# Substitutions in a nanobody designed against a NIPSNAP domain protein

The target was a NIPSNAP domain-containing protein from Actinomycetes, possibly one domain of a longer chain. The site spanned a helical stretch rich in charged and aromatic side chains, the neighboring strands, and a largely nonpolar loop.

Target sequence: MIAELRFYTITPGHTQALLDQFTNTSLPLFAKHGIAAGGPWLRRLTKGEQLVYLLEFADEDDRQRRWTAFREDPEWREVVASGAGQVPHVAGSEIVELIR

Starting nanobody sequence: QVQLVESGGGLVQPGGSLRLSCAASGFTFSDSFMNWYRQVPGQGLEWVTSIDDRGKIKYADSVKGRFTVSRDNPKSTVSLQMNSLKPEDTGVYYCMALDLGYSMSYHWGQGTQVTVSS

A model of the two together, with the target as the first chain:
């Protein structure tokens, strides 16, 4: 079991936009590719917020296979391409890998 | 450890040129969408250009025809050639990677200052 605990630092003023994108686009795409997702949660900081979520994979081969398929998905690639020309909703990210 | 390090900024006169470079490490660079953003003091962050993992390029209208982005996957670098520079191009230039390979993660460099003044 490999888990990825993921933290997205939210661009100021973009919290609802990121939550909408995550809920309406990212979660369905995770489900489409068989990636078990937990969350999302909002983490409050002294200044700003983070979107926090958890992904789970059976092992390293499963993680690489699922992420490769996700990366190549035309639906996901169109989401990324449509964001060009805009200030991104995510100002930074951190991933904590957990192994069991 | 993911790192993005911009270089090549400096002071230049209007009409001059600069070439920015962004050196990447700690992720599969060839699987990334690379971006340049700039921040003008007292204003918001502005998108400048993107180059995807397949080499497809987009430019902001304000820089089209003057700026050229390129990537060198073997060297894990993205470059921004800036020609016909204007005072409006003054700002801190950041490269940003959307890492599509392993992790769907967003990484930013520390930025490099570009100053265009007479």
């Amino acid at each position: 079991m490999i888990a990825e605990l993921r933290f997205y630092t939210i661009t100021p003023g973009h919290t609802q936009a990121l939550l909408d994108q995550f809920t309406n686009t990212s979660l369905p795409l995770f489900a489409k590719h068989g990636i078990a997702a937990g969350g999302p949660w909002l983490r409050r900081l002294t200044k700003g917020e983070q979107l926090v979520y958890l992904l789970e994979f059976a092992d390293e081969d499963d993680r690489q296979r699922r992420w490769t398929a996700f990366r190549e998905d035309p639906e996901w690639r169109e989401v990324v391409a449509s964001g060009a020309g805009q200030v991104p909703h995510v100002a930074g990210s951190e991933i904590v890998e957990l192994i069991r | 450890q993911v790192q993005l390090v911009e270089s090549g900024g400096g002071l230049v006169q209007p009409g001059g040129s600069l070439r920015l470079s962004c050196a990447a490490s700690g992720f599969t660079f060839s699987d990334s969408f690379m971006n340049w953003y700039r921040q003008v003091p007292g204003q918001g962050l502005e998108w400048v250009t993107s180059i995807d993992d397949r080499g497809k390029i987009k430019y902001a209208d304000s820089v089209k025809g003057r700026f050229t982005v390129s990537r060198d996957n073997p060297k894990s670098t993205v470059s921004l050639q800036m020609n016909s520079l204007k005072p409006e191009d003054t700002g801190v230039y950041y490269c940003m990677a959307l890492d599509l390979g392993y992790s769907m993660s967003y990484h930013w460099g520390q930025g490099t200052q570009v100053t265009v003044s007479s």

Residues are numbered sequentially along each chain, not by an antibody scheme. All structures and outcomes here were predicted by a structural model, and although plausible, none was verified by experiment.

At the start, the binder's CDR1 and CDR2 faced the target's helical stretch, including Arg71, Glu72 and Arg77. CDR3 reached from there to the strands carrying Arg6, Tyr8 and Ser93, while framework residues covered the target loop around Pro88. Each design was built on, and compared with, the best one so far, called the working design.

1. The substitution Y106R, in CDR3, was predicted to weaken binding. The binder's Tyr106 had rested against target Tyr8 and Val90, with its backbone hydrogen-bonded to Ser93. With arginine, the model could not place the binder reliably, so the new contacts were unknown. A positive charge may have been a poor match for this largely nonpolar patch near the target's Arg6.

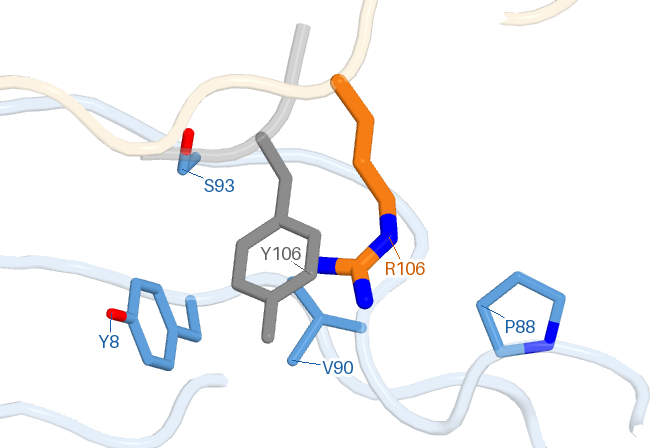
Y106R beside target Tyr8, Pro88, Val90 and Ser93, with the old side chain in gray, the new one in orange and target residues in blue. In every panel, a dashed line is a polar contact in that particular model; the text follows the consensus of the predictions, so the two can differ.

2. Y102W, also in CDR3, left predicted binding about the same. The binder's tyrosine had lain against target Gln64, whereas tryptophan lay against Glu60 and Arg63. Elsewhere, binder Asp52 gained a salt bridge to target Arg77. The larger ring changed partners without a clear benefit, and tyrosine stayed.

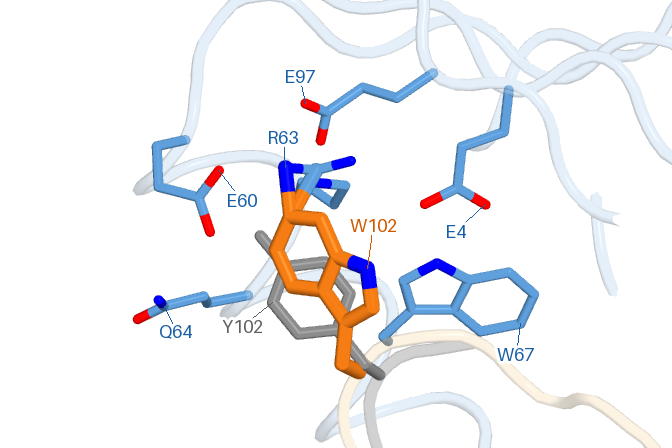
Y102W near target Glu60, Arg63 and Gln64.

3. In CDR1, F33N made little difference to predicted binding. Binder Phe33 had covered target Arg77 and Val80, but the smaller, polar asparagine only grazed Val80. Binder Tyr102 and Met104 also lost their packing against target Gln64 and Phe70, respectively. The contacts did not explain why these losses cost so little. Phenylalanine was retained.

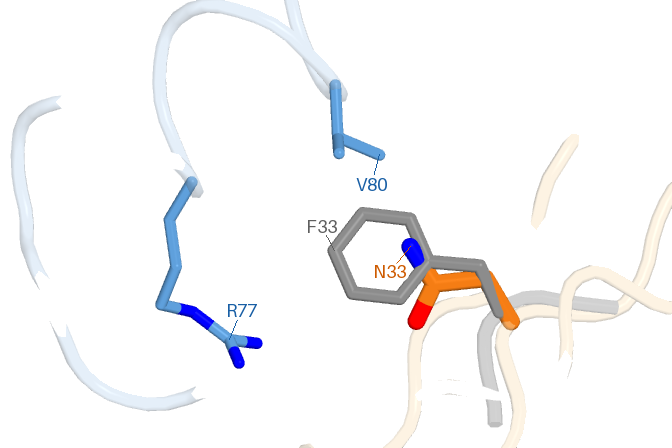
F33N beside target Arg77 and Val80.

4. With Y106V, predicted binding was essentially unchanged. Valine gave up the tyrosine's contact with target Tyr8 but preserved the packing against Val90 and the backbone hydrogen bond to Ser93. This suggested that a small hydrophobic side chain could stand in for the ring. With no clear gain, the working design kept tyrosine.

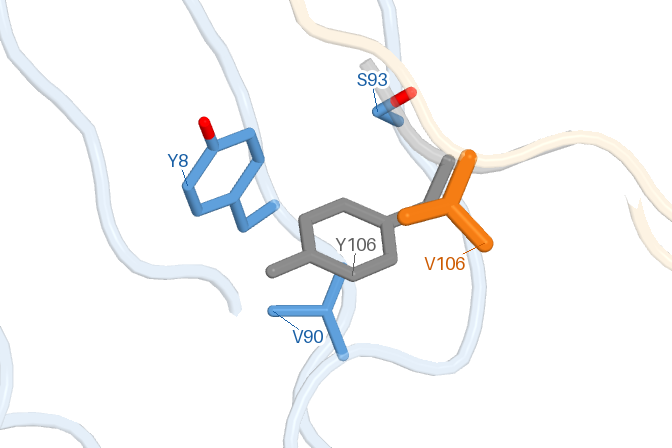
Y106V with target Tyr8, Val90 and Ser93.

5. Y102R was predicted to strengthen binding. Where the binder's tyrosine had leaned on target Gln64, arginine formed a salt bridge with Glu4, packed against Trp67 and Ile95, and hydrogen-bonded through its backbone to Arg6. Arginine pairs a long, partly nonpolar stem with a charged tip, and both apparently found partners, outweighing the nearby positive charge of target Arg63. This became the working design.

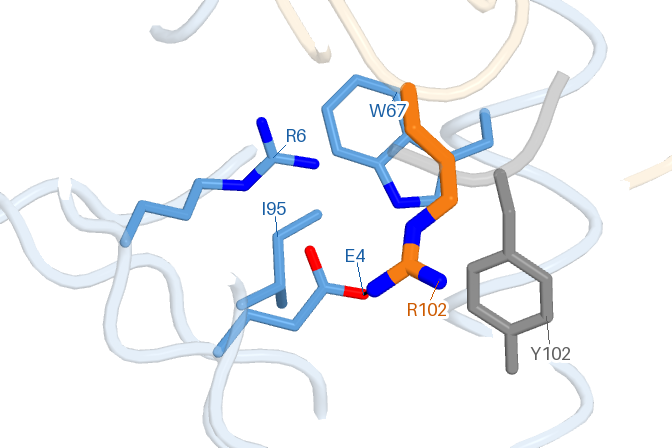
Y102R with target Glu4, Arg6, Trp67 and Ile95, the old binder laid onto the new pose.

6. D53S, in CDR2, was predicted to weaken binding greatly. Binder Asp53 had formed a salt bridge with target Arg77, which neutral serine could not reproduce, and the model no longer settled on a dependable pose. The acid may also have offset repulsion between Arg77 and the binder's adjacent Arg54. Aspartate stayed.

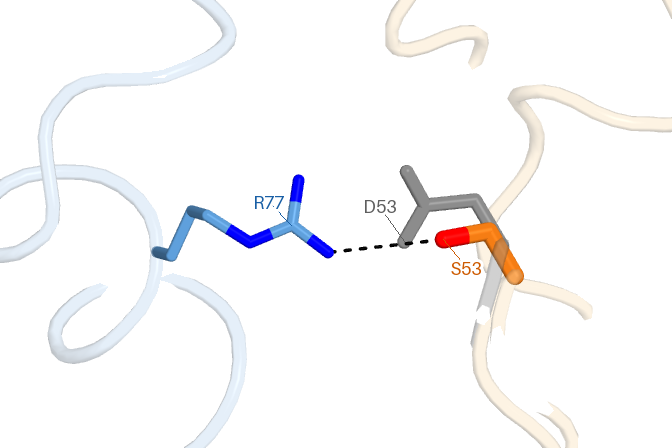
D53S opposite target Arg77.

7. Predicted binding hardly moved with K58L, in CDR2. The binder's lysine had donated a hydrogen bond to the backbone of target Ala81, while leucine merely brushed Ala84. That bond therefore seemed dispensable, perhaps because water can readily replace the partner of an exposed lysine. The substitution was not carried forward.

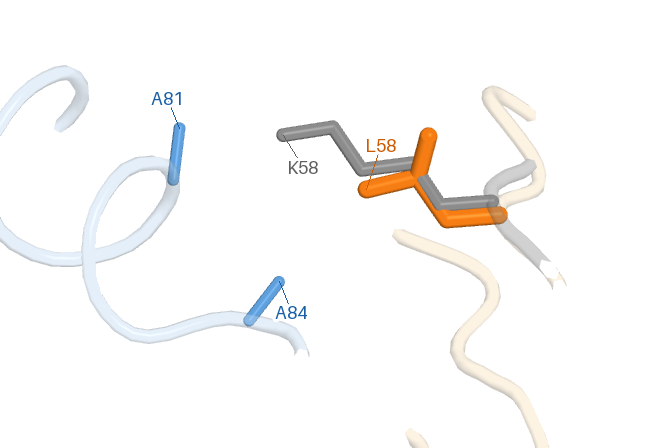
K58L near target Ala81 and Ala84.

8. For D53Y, the prediction was much weaker binding. The salt bridge to target Arg77 was again removed, and the binder's placement again became uncertain. Tyrosine can stack against arginine, but it evidently did not replace the acid here. Similar results from a small and a large neutral residue pointed to the missing charge as the likely cause.

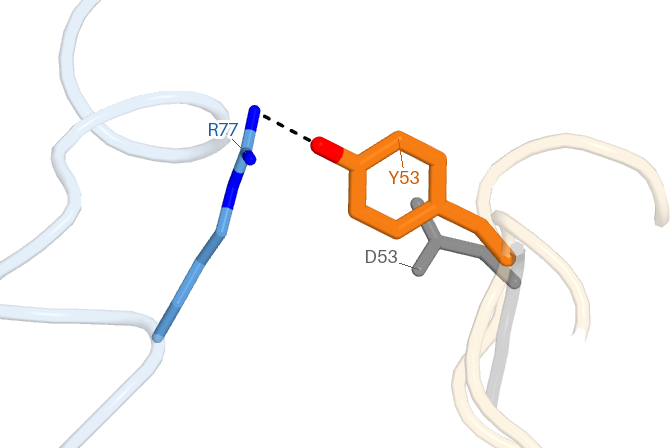
D53Y beside target Arg77.

9. Y106S was predicted to weaken binding. In the working design, binder Tyr106 packed against target Val90 and made backbone hydrogen bonds with Ser93. Serine traded these for a hydrogen bond to the Val90 backbone, and binder Trp108 lost its bond to the backbone of target Ala91. Since valine had been tolerated, the loss of hydrophobic character probably mattered more than the loss of size.

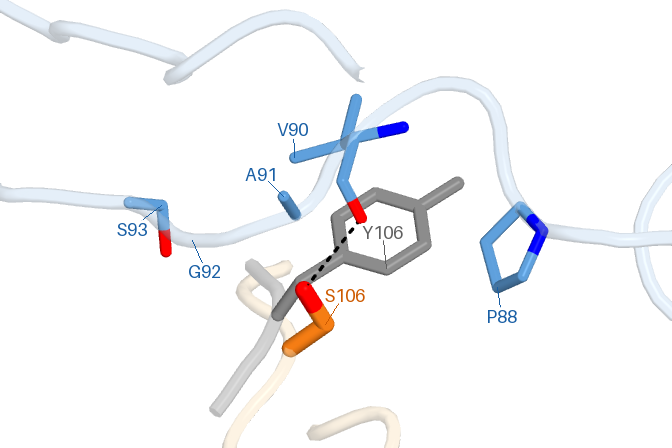
Y106S along target Pro88, Val90, Ala91, Gly92 and Ser93.

10. Weaker binding was predicted for R102G. The binder lost its salt bridge to target Glu4, its backbone bond to Arg6 and its packing against Trp67 and Ile95. Glycine offered only a backbone hydrogen bond to Trp67, and new packing of binder Tyr106 against target Ser93 did not compensate. The arginine side chain thus appeared important, and it remained.

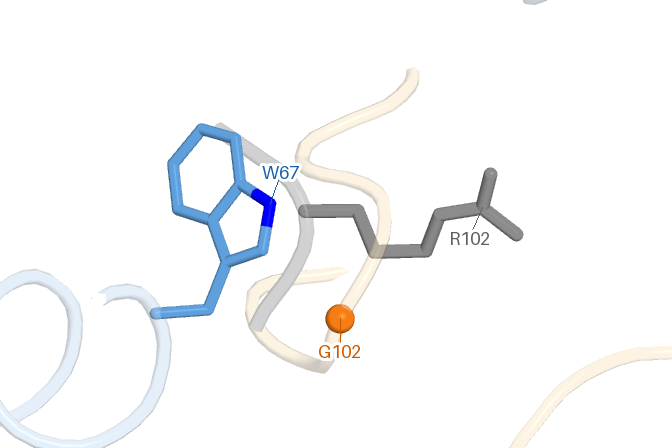
R102G beside target Trp67, the old binder laid onto the new pose.

11. Together, the CDR3 substitutions L98I and S103G were predicted to strengthen binding. Isoleucine packed against target Val80, as leucine had. Binder Ser103 had contacted target Trp67 and Phe70 and made a backbone hydrogen bond to Arg6, whereas glycine only skimmed Trp67. Binder Phe33 gained contact with target Ala81. These contacts did not readily explain the gain, and this design alone could not apportion it. Both substitutions entered the working design.

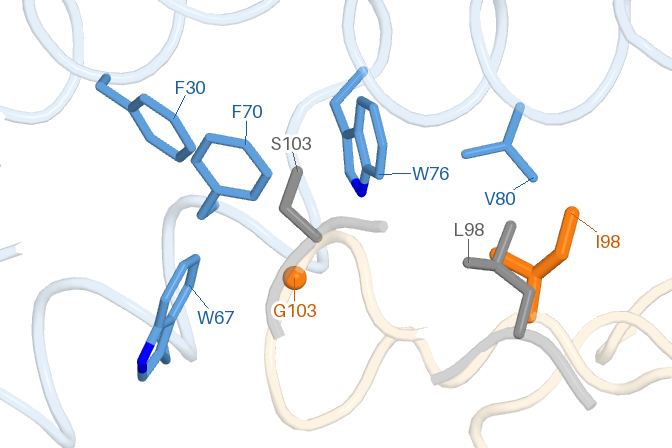
L98I and S103G with target Trp67, Phe70, Trp76 and Val80.

12. D53E combined with G101Y gave about the same predicted binding. Glutamate preserved the salt bridge to target Arg77, consistent with a need for negative charge at binder position 53. Gly101 had only lightly touched target Trp67 and Arg71, while tyrosine packed against Arg71 and bonded to it through the backbone. Meanwhile, binder Lys58, Ile98 and Leu100 lost contacts with target Ala81, Val80 and Arg71, respectively. Gains and losses may have canceled, and neither substitution was kept.

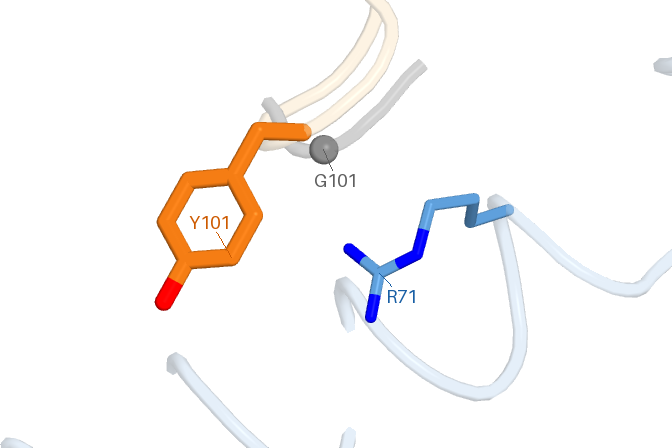
G101Y next to target Arg71.

13. Y106L was predicted to strengthen binding. Leucine maintained the tyrosine's packing against target Val90 and its backbone hydrogen bonds with Ser93, and added contact with Pro88. Being nonpolar and longer than valine, it probably fitted this patch more fully. That reading also agreed with the poorer predictions for arginine and serine. Leu106 joined the working design.

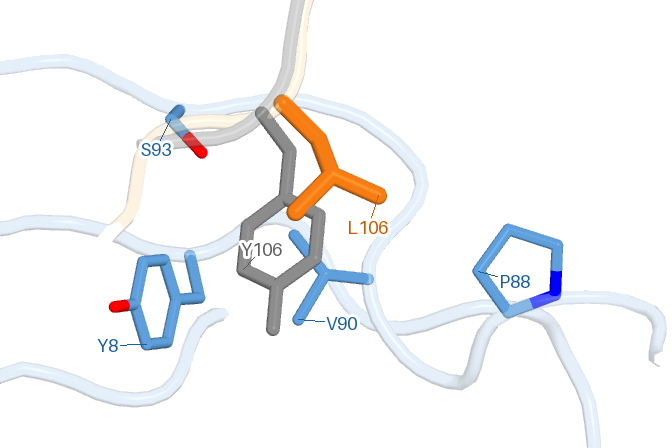
Y106L among target Tyr8, Pro88, Val90 and Ser93.

14. I98L, which restored the starting residue, was predicted to strengthen binding. Leucine made less contact with target Val80 than isoleucine had, but binder Arg102 gained a salt bridge to target Glu97. The benefit may therefore have come indirectly, through the shape of CDR3. Leucine was carried forward, and the result suggested that S103G had been the helpful half of design 11.

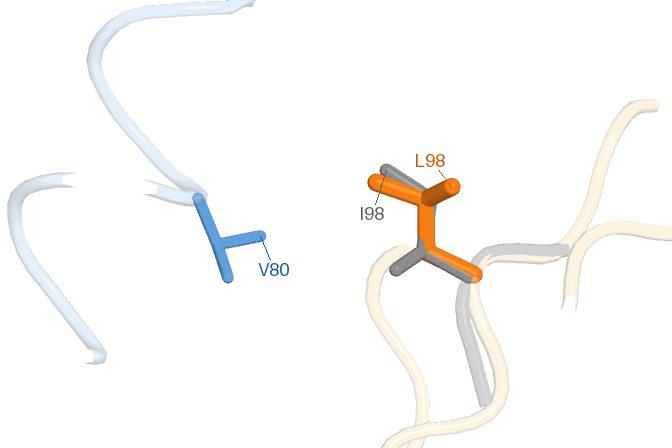
I98L near target Val80.

15. S105G, in CDR3, was predicted to weaken binding. Binder Ser105 had made only glancing contact with target Arg6, Ser93 and Ile95. Glycine still grazed the first two, and binder Arg102 gained packing against Ile95. Such small changes did not account for the outcome, though glycine may have loosened the loop where it met the target's strands. Serine was retained.

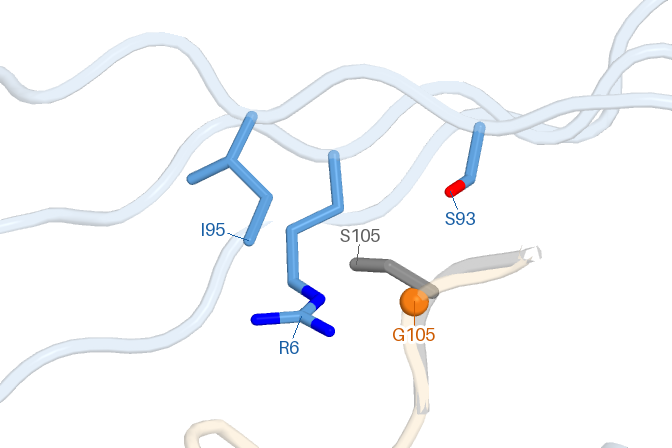
S105G near target Arg6, Ser93 and Ile95.

16. F33W had no clear effect on predicted binding. The binder's phenylalanine had packed against target Arg77 and Val80, and tryptophan shifted to Val80 and Ala81. With asparagine also tolerated earlier, this position appeared insensitive to side-chain size. The working design kept Phe33.

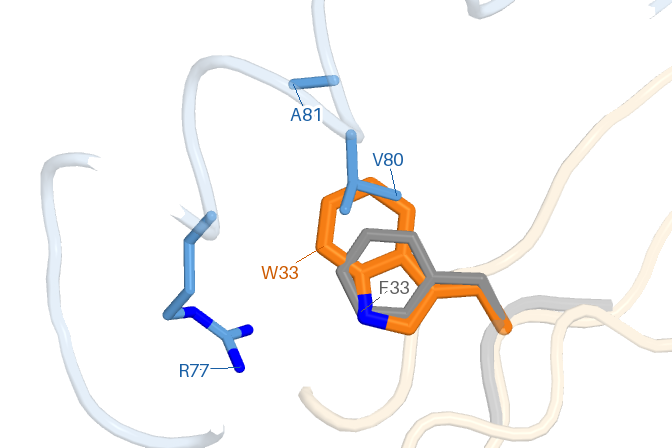
F33W over target Arg77, Val80 and Ala81.

17. L100E, in CDR3, was predicted to weaken binding sharply. Binder Leu100 had packed against target Arg71 and Val80. Glutamate lost Val80 and hydrogen-bonded to Trp76, and although it packed against Arg71 and bonded to it through the backbone, it formed no salt bridge. Binder Gly101 lost its bond to Arg71, Arg102 lost target Glu4 and Trp67, and Asp53 came close to the like-charged target Glu72. New contacts from binder Leu45 to target Val87 and binder Asp52 to target Arg77 did not compensate. A charge in this partly nonpolar spot probably unsettled the loop, and leucine stayed.

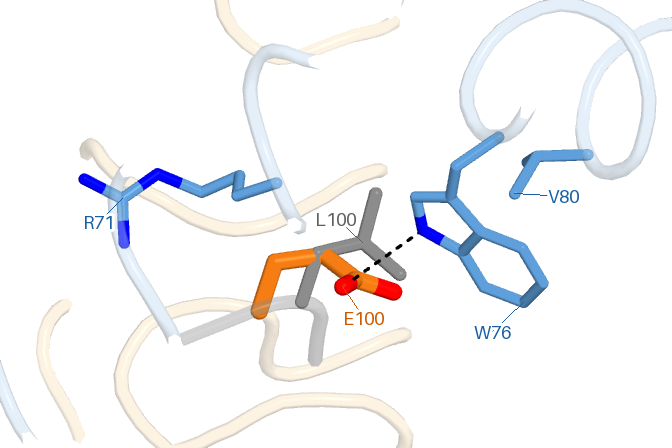
L100E among target Arg71, Trp76 and Val80.

18. Pairing F33W with D99A left predicted binding roughly where it was. Tryptophan again exchanged target Arg77 for Ala81 while keeping Val80. Neither aspartate nor alanine at CDR3 position 99 touched the target consistently. Binder His107 gained packing against target Ser93, and Leu100 lost it against Arg71. Since F33W alone had been neutral, D99A probably mattered little. Neither was adopted.

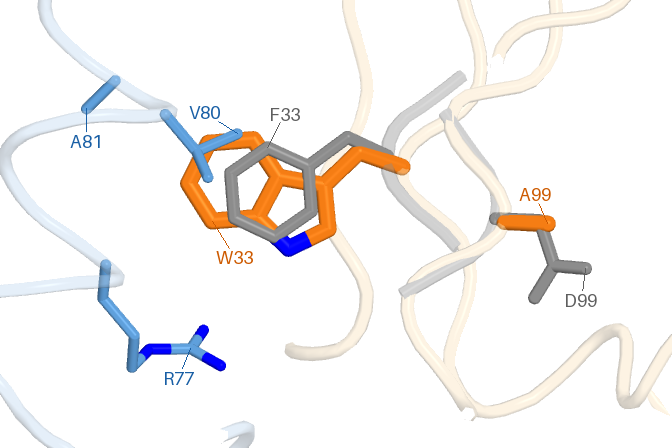
F33W and D99A, with target Arg77, Val80 and Ala81.

19. R102N was predicted to weaken binding. Asparagine kept the backbone hydrogen bond to target Arg6 and packed against Ile95, but lost the salt bridges to Glu4 and Glu97 and the contact with Trp67. Removing the repulsion from target Arg63 was evidently not enough to make up for this. Like glycine, asparagine lacked the reach and charge that seemed to suit this position.

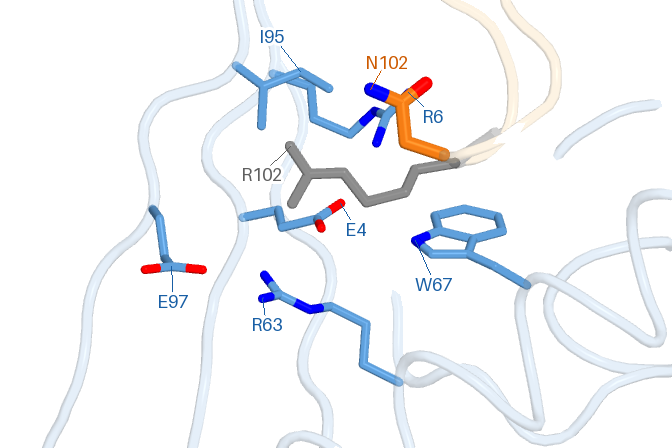
R102N with target Glu4, Arg6, Arg63, Trp67, Ile95 and Glu97.

The best design overall was design 14, which differed from the start by Y102R, S103G and Y106L. It was predicted to bind far more strongly than the starting nanobody, with a confidently modelled interface.

Final nanobody sequence: QVQLVESGGGLVQPGGSLRLSCAASGFTFSDSFMNWYRQVPGQGLEWVTSIDDRGKIKYADSVKGRFTVSRDNPKSTVSLQMNSLKPEDTGVYYCMALDLGRGMSLHWGQGTQVTVSS

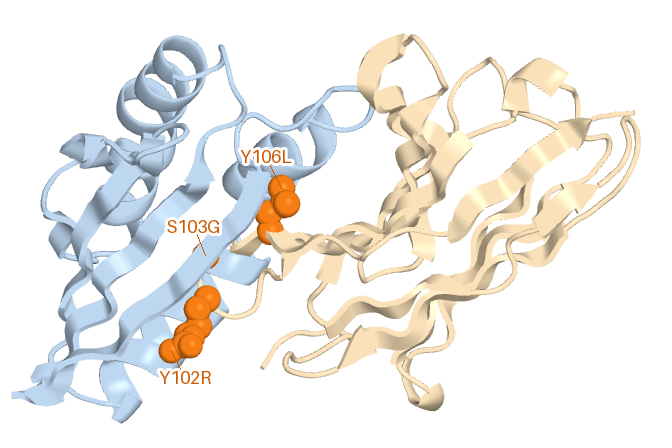
The whole final complex, with the target in pale blue, the binder in pale orange and side chains that differ from the start as orange spheres.

Against this target, the predictions favored two charged anchors on the binder: an acid at position 53 facing target Arg77, and arginine at 102 reaching target Glu4 and Glu97 across Trp67. They also favored hydrophobic anchors, with Leu100 against target Arg71 and Val80, and Leu106 against Pro88 and Val90. Within CDR3, leucine was preferred to isoleucine at 98 and serine to glycine at 105, while glycine was probably helpful at 103. Binder positions 33, 58 and 99 seemed permissive.

Other contacts persisted but were never tested by substitution. Binder Asp31 and Arg54 paired with target Arg71 and Glu72, binder Met104 lay against target Tyr8 and Trp76, and framework Tyr37, Trp47 and Trp108 covered the target's loop.

The predictions argued against neutralizing binder position 53, putting a short, uncharged residue at 102, placing an acid at 100, or making 106 charged or small and polar. Larger aromatic rings at 33 and 102 brought no predicted benefit. What the model favored was charge where it could reach an opposite charge, and well-fitting aliphatic side chains on the nonpolar patches.